Designing a minibinder against a Leuconostoc LysR family regulator

An exposed strand presents backbone groups that need hydrogen-bond partners, while the helices around it mix greasy side chains with charged ones. A binder has to satisfy all of these in one fold. That was the problem posed by this site on a LysR family transcriptional regulator from Leuconostoc, approached with a 91-residue minibinder.

Target sequence: MNIWQLQILTHLAELGTMNRVAEALFVSPATISQQLKDLEDDLELTLIEKQGRKVYLNQTGQELVERAQPVLSELETIENDFKTRQSEITGIVRIATFTSALNSILIPVIKRLIKLFQV

Starting binder: DNSSDNMIIIDIFYSKKEKTAKIPVIVKGEEGIEGGAILGALIVYILRKNGFKVEVRAFYLQDEEKDKEARKALEEAIKRAPEIAKEVENQ

The predicted pose of the binder on its target:
């Protein structure tokens, strides 16, 4: 089980089809399918159910996504703290908000992004 | 929760070495589409201004049929991003 597989599963919960996940993550649908199969094989669990093109997380898959969220968030924090040294070259930032909060966080978010990508 | 049906989720997958960014913008609700387009456009604007090659795509949460509406809103906001950025700075 790895971070990439958990991110794929999270996006599947959000988007509902392999093709849309592939588009969102800018990879092939074959890559998505293989990573999900490897995750299920590694855990020896079924996490998804297929109905045609639509793919749903079963109860186990949904629980995994929910429990993975705080772990992924903490790993992002750790990675960002240690990648500020020098030519740290890759990373992932997730911004999730309700629209009712957008006005109060917009300027702080923009300022933080300018700092992050000012090279 | 019906009072929270408007959501914005934006991921930024970046490489500072390659100066690339790949940005899925995932939205829910009419206000989510508008807000996600604005925030997504500002992020794209900032990254491109700093020399990044940016790929961005909008999606509607769990409803593929509404992807077109989200994508149109994002395209329009990207065109207006310099104006929107000035308005944010004046606050």
């Amino acid at each position: 089980m790895n971070i990439w597989q958990l991110q794929i599963l999270t996006h599947l919960a959000e988007l509902g089809t392999m093709n849309r996940v592939a588009e969102a993550l800018f990879v092939s649908p074959a890559t998505i399918s293989q990573q999900l199969k490897d995750l299920e094989d590694d855990l020896e669990l079924t996490l998804i159910e297929k109905q045609g093109r639509k793919v749903y997380l079963n109860q186990t898959g949904q629980e995994l996504v929910e429990r993975a969220q705080p772990v992924l968030s903490e790993l992002e924090t750790i990675e960002n703290d240690f990648k500020t040294r020098q030519s740290e070259i890759t990373g992932i930032v997730r911004i999730a908000t309700f629209t009712s909060a957008l006005n109060s966080i917009l300027i702080p978010v923009i300022k933080r992004l300018i700092k992050l990508f000012q090279v | 929760d019906n009072s929270s049906d408007n959501m914005i989720i934006i991921d930024i997958f970046y490489s500072k070495k390659e100066k690339t960014a790949k940005i899925p913008v995932i939205v829910k609700g009419e206000e989510g589409i508008e807000g996600g387009a604005i925030l997504g456009a500002l992020i794209v604007y900032i990254l491109r201004k700093n020399g990044f090659k940016v790929e961005v795509r909008a999606f509607y949460l769990q409803d593929e049929e509404k992807d077109k509406e989200a994508r149109k809103a994002l395209e329009e906001a990207i065109k207006r991003a310099p104006e929107i950025a000035k308005e944010v700075e004046n606050q």

All structures and changes in binding described here were predicted, and none was measured. Each round mutated the working design, meaning the best binder so far, and only improvements were carried forward.

Round 1 made M7->F and I8->W in the binder's first strand, and E64->D in its second helix. M7 had touched target F98, I8 had paired with target T97, and E64 had formed a salt bridge with target R53. The variant came out behind in the prediction. W8 reached as far as target L102 and I105, but the shorter D64 lost the bridge, which may have outweighed the extra packing.

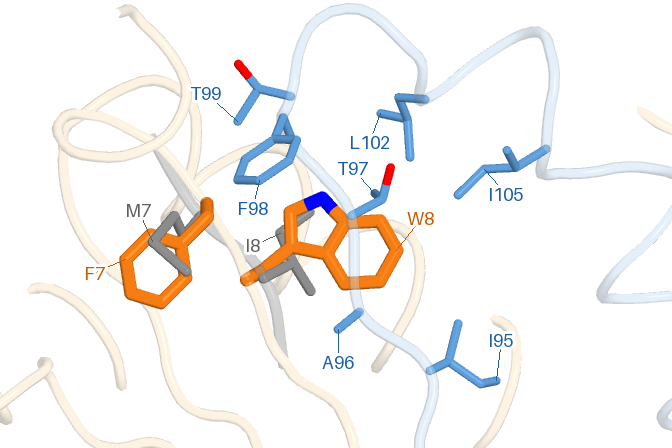
I8->W and M7->F near target T97, F98 and L102, with old side chains gray, new ones orange and target residues blue. Each close-up shows one of several predicted models, with close polar atoms joined by dashes; only those that persist from model to model count as bonds in the text.

Round 2 combined E31->K and R71->Q, one in each binder helix. E31 had hydrogen-bonded to target T99, and R71 had made a salt bridge with target E23. Predicted binding was essentially unchanged. Neither replacement held a steady contact, suggesting that both polar interactions were dispensable.

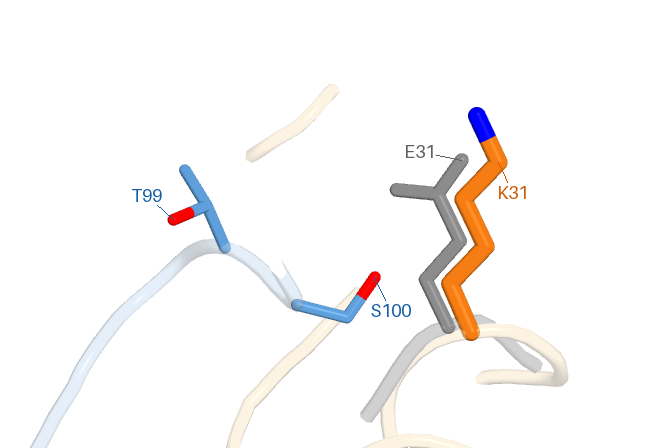
E31->K beside target T99 and S100.

Round 3 tried N6->S, Y14->V and E31->H. Loop residue N6 and helix residue E31 had touched target T99, while Y14, on the first strand, had lain against target T90, G91, I92 and F117. The variant scored level with the working design. S6 and H31 still touched T99, and V14 kept its backbone bond to G91 and its contact with F117, perhaps enough for that position.

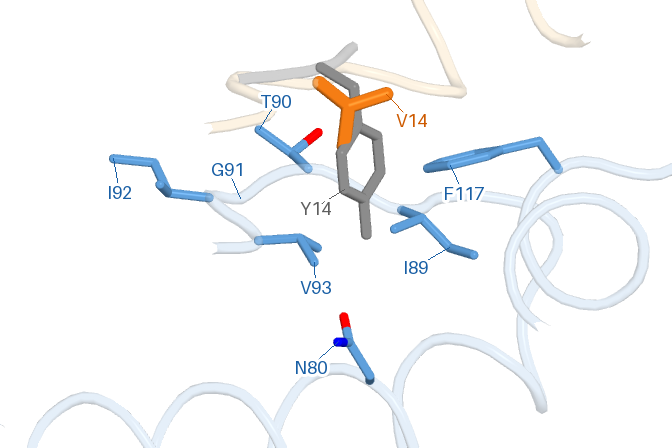
Y14->V near target G91, I92 and F117.

Round 4 paired F13->L with R71->K. On the first strand, F13 had packed against target L25 and I92, while R71 had bridged to target E23. The pair was predicted to boost binding and joined the working design. L13 kept both hydrophobic partners, whereas K71 lost the bridge. The smaller leucine may have fitted more easily, though neither mutation was tested alone.

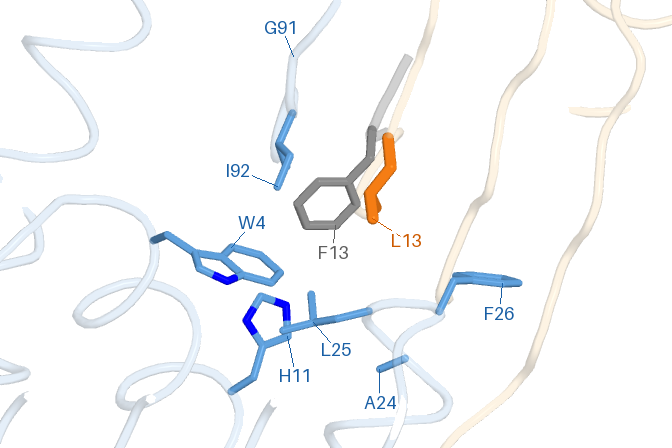
F13->L near target L25 and I92.

Round 5 introduced Y14->F and Q62->I. Y14 had covered target I89 through V93, along with L116 and F117, and loop residue Q62 had hydrogen-bonded to the backbone of target A13 and E14. The prediction showed no real change. F14 retained most of the packing, and I62 exchanged the bond to A13 for a backbone bond to target R20, possibly an even trade.

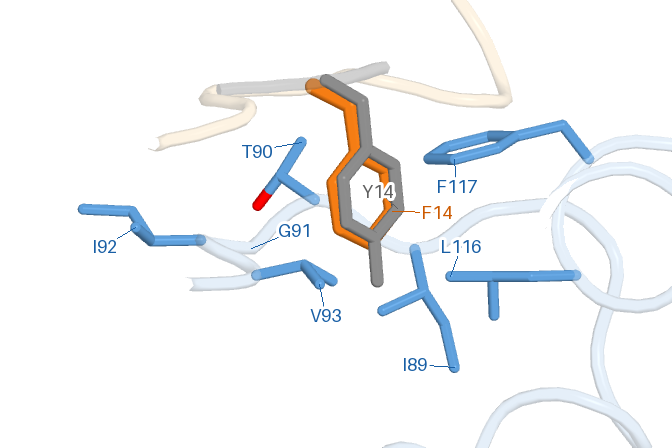
Y14->F near target I89, V93 and F117.

Round 6 took Q62->I again, now with I9->F. On the first strand, I9 had touched target R94, while Q62 had bonded to target A13 and E14. The predicted effect was positive, and both mutations were kept. F9 spread across target E14, R94 and A96, and I62 again bonded to target R20. Since Q62->I had also appeared in a neutral round, the broader aromatic face was the likelier contributor.

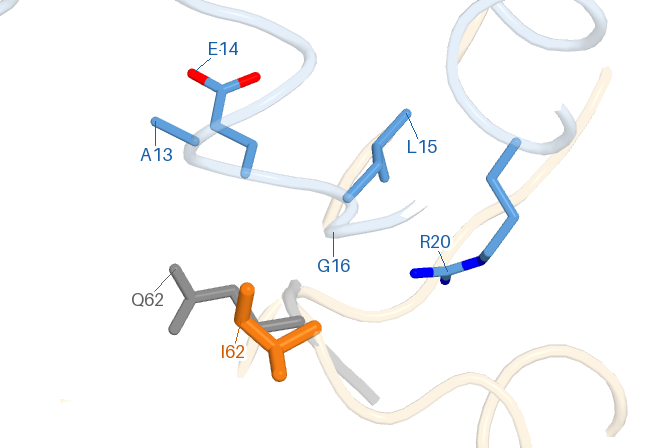
Q62->I near target A13, E14 and R20.

Round 7 made I10->V, E55->D and D67->I. I10 had paired with the backbone of target I95, E55 on the third strand had touched target F26, and D67 on the second helix had formed a salt bridge with target R20. This variant was less likely to bind, by the model. V10 and D55 kept their partners, but I67 made no steady contact, leaving the lost charge pair as a plausible cause.

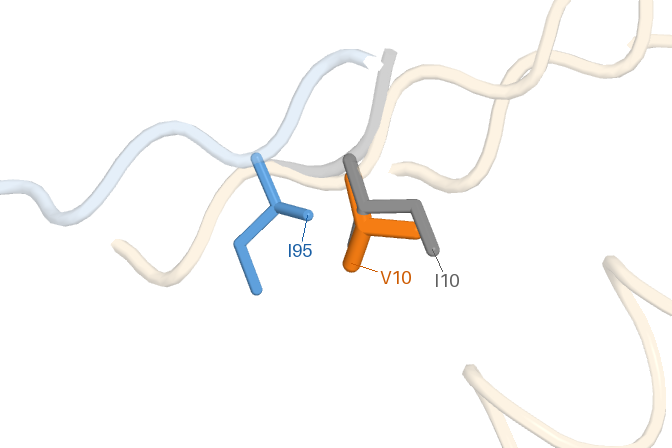
I10->V beside target I95.

Round 8 combined Y14->E with F59->W. Y14 had hydrogen-bonded to target K83 and packed on target V93 and F117, and F59 on the third strand had rested against target L15, E23 and A24. The variant scored far below the working design. The model could not place it reliably, so new contacts were unknown. A charge on a hydrophobic patch or an oversized ring could have been responsible.

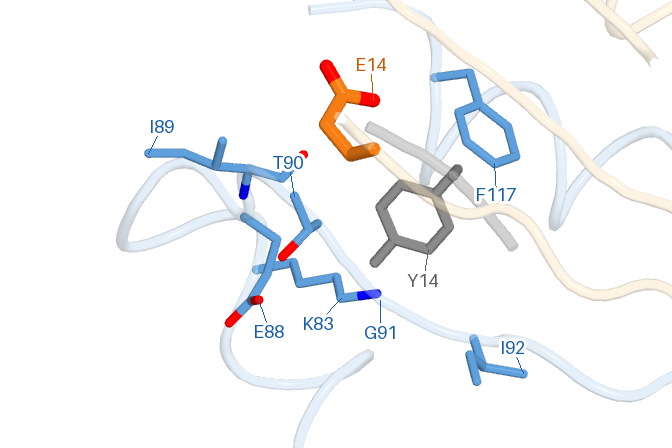
Y14->E laid onto the earlier design's pose, near target K83, I89 and F117.

Round 9 tried K16->E and L47->F. Loop residue K16 had bonded to the backbone of target I89 and L116, and both it and L47, on the first helix, had touched target F117. The mutations were predicted to diminish binding. E16 held only I89, and F47 had no stable partner, so a looser grip on the target's last helix may explain the result.

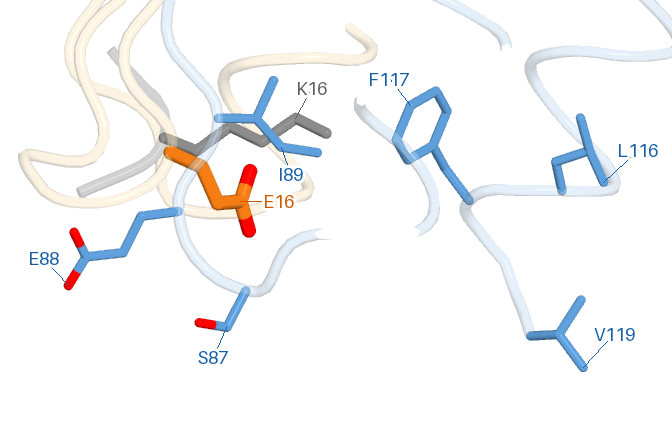
K16->E near target I89, L116 and F117.

Round 10 paired D11->N with K16->Y. On the first strand, D11 had hydrogen-bonded to target H11 and formed a salt bridge with target R94, while K16 had contacted target I89, L116 and F117. The predicted effect was strongly negative. Y16 kept those partners, and N11 bonded to H11 and R94 without the charge pairing. Such modest contact changes did not explain so large a drop.

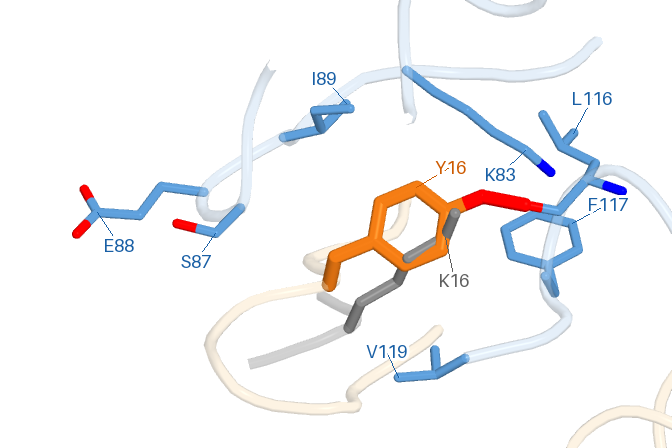
K16->Y near target I89, L116 and F117.

Round 11 made I8->T, D11->T and R57->K. I8 had packed on target T97 and T99, D11 had engaged target H11 and R94, and R57 on the third strand had bonded to the backbone of target E23. The set came out behind in the prediction. T11 hydrogen-bonded to both partners, T8 lost T99, and K57 traded its backbone bond for a salt bridge with E23. Binder E64 also lost its bridge to target R53, so several causes were possible.

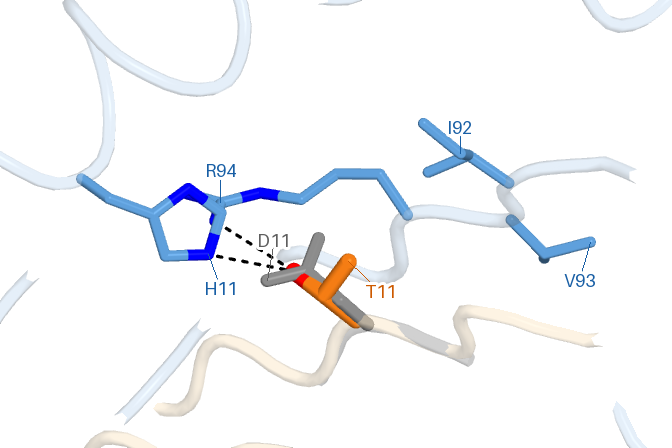
D11->T near target H11 and R94.

Round 12 introduced I10->F, I12->L and F52->L. The isoleucines had paired with target I95 and V93, respectively, and both I12 and loop residue F52 had touched target F117. By the model, binding became much less likely, and no dependable complex emerged. Isoleucine favors strand geometry, so replacing both may have unsettled the pairing.

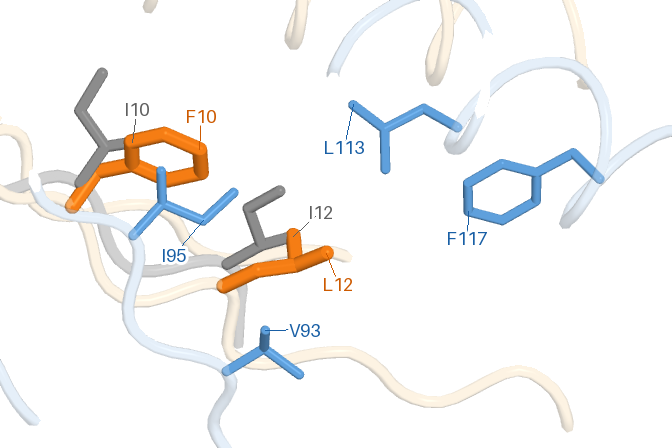
I12->L and I10->F near target V93, I95 and F117.

Round 13 combined F9->Q, I12->Q and L39->F. F9 had covered target E14, R94 and A96, I12 had contacted target V93 and F117, and L39 on the first helix had touched target L102 and V109. The variant fell far behind in the prediction, with its placement uncertain. Polar glutamines may have suited the nonpolar packing poorly, or F39 may have crowded the helices.

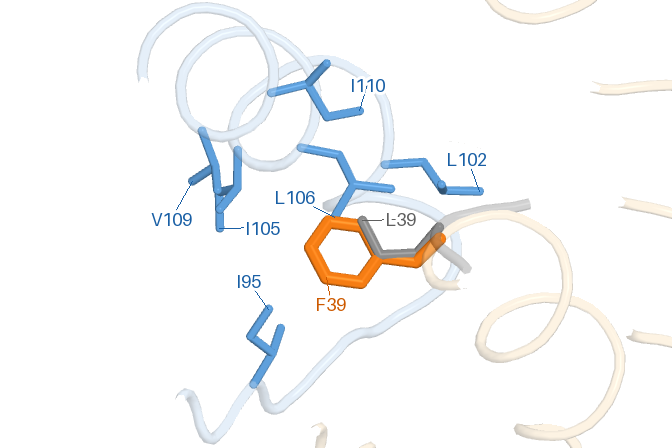
L39->F near target L102, L106 and V109.

Round 14 tried L13->W, Y14->L and E64->W. L13 had touched target L25 and I92, Y14 had spanned target I89 to V93 and F117, and E64 had bridged to target R53. These were predicted to diminish binding sharply. W13 extended to target W4 and Q7, L14 packed only on F117, and W64 lost the bridge. Because valine had been tolerated at 14, the tryptophans were the stronger suspects.

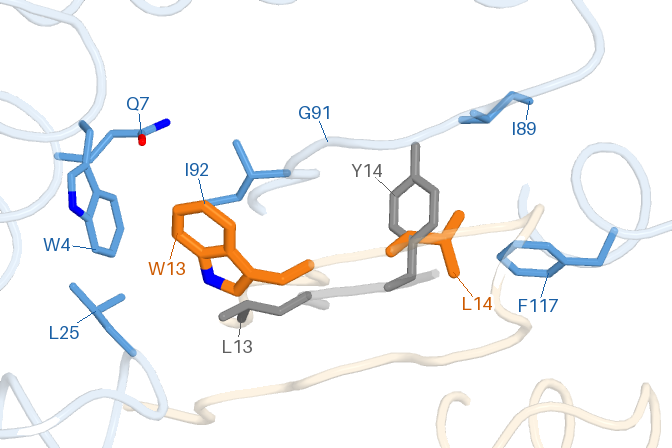
Y14->L and L13->W near target W4, L25 and F117.

Round 15 paired D11->E with L61->V. D11 had bonded to target H11 and R94, and loop residue L61 had packed on target E14. The variant scored below the working design. E11 preserved both interactions, but V61 only grazed target E14 and binder F9 lost contact with it, suggesting that covering this glutamate mattered.

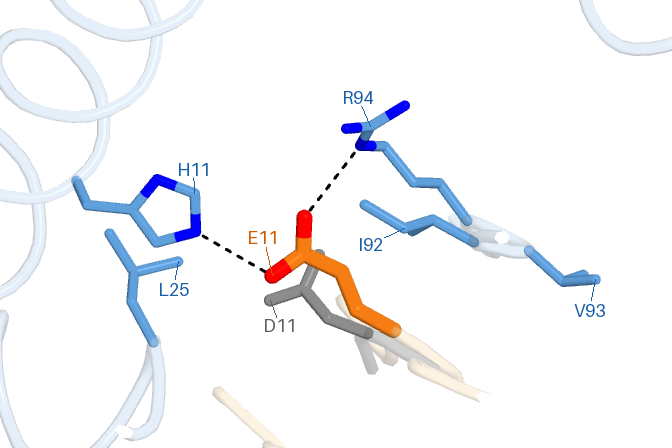
D11->E near target H11 and R94.

Round 16 made D11->T, Y14->F and L61->K. D11 had engaged target H11 and R94, Y14 had bonded to target K83 and packed around target G91, and L61 had touched target E14. The combination came out ahead in the prediction and became the working design. T11 bonded to and packed on H11 without the R94 bridge, F14 gave up K83 but added target I92, and K61 lay against E14. Opposite charges may have helped there, though no salt bridge appeared and no mutation was isolated.

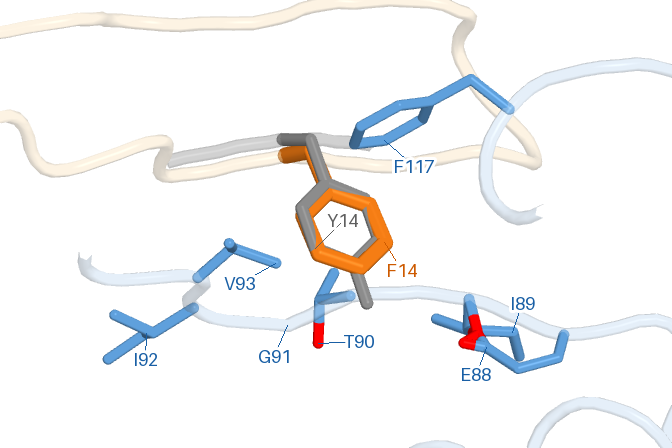
Y14->F near target G91, I92 and F117.

Round 17 combined V27->I and G35->E. V27 on the second strand had no steady target contact, and G35 on the first helix had just brushed target L102. The predicted effect was strongly negative. I27 stayed out of contact and E35 grazed target T99 and L102, while binder E31 and L42 lost their partners. Added bulk may have displaced the helix.

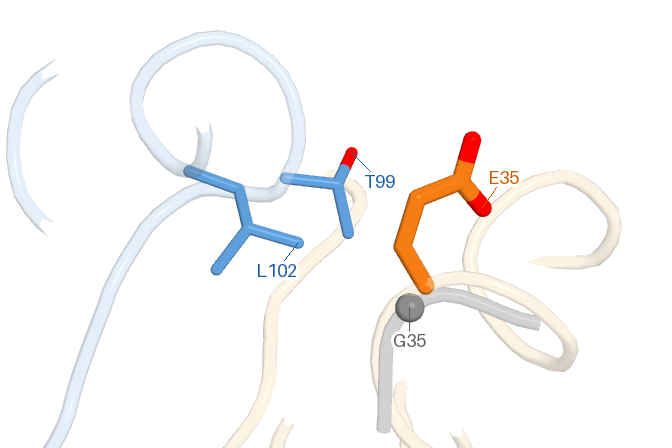
G35->E near target T99 and L102.

The best design overall came from round 16 and carried I9->F, D11->T, F13->L, Y14->F, L61->K, Q62->I and R71->K. It scored far above the starting binder, with a confidently predicted interface.

Final binder: DNSSDNMIFITILFSKKEKTAKIPVIVKGEEGIEGGAILGALIVYILRKNGFKVEVRAFYKIDEEKDKEAKKALEEAIKRAPEIAKEVENQ

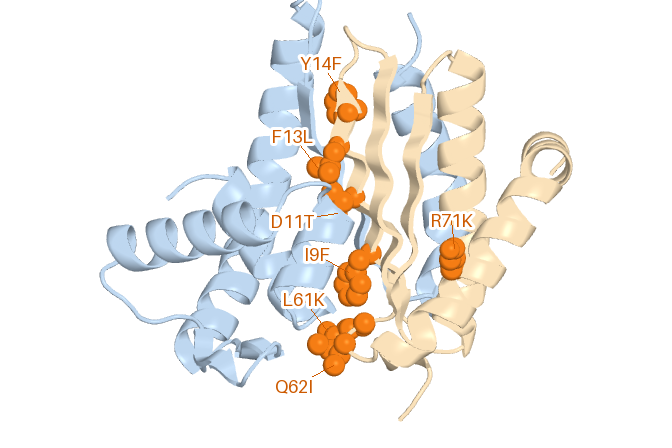
The final complex, with the target pale blue, the binder pale orange and mutated side chains as orange spheres.

The predictions favored a binder strand paired along target G91 to T97, with isoleucines at binder positions 8, 10 and 12. Its other side chains were an aromatic at 9 over target R94 and A96, a small hydrogen-bonding residue at 11 for target H11, leucine at 13, and a largely nonpolar residue at 14. Binder L42, I43, I46, L47 and F52 supplied hydrophobic cover for target I110 to F117. Around the edges, the model preferred K16 near target L116, a long side chain at 61 against target E14, and acids at 64 and 67 facing target R53 and R20.

Changes to avoid, by the same predictions, included tryptophan at binder 13 or 59, a charge at 14, glutamine at 9 or 12, and bulk at 35. Each was tested only alongside other mutations, so these cautions remained inferences.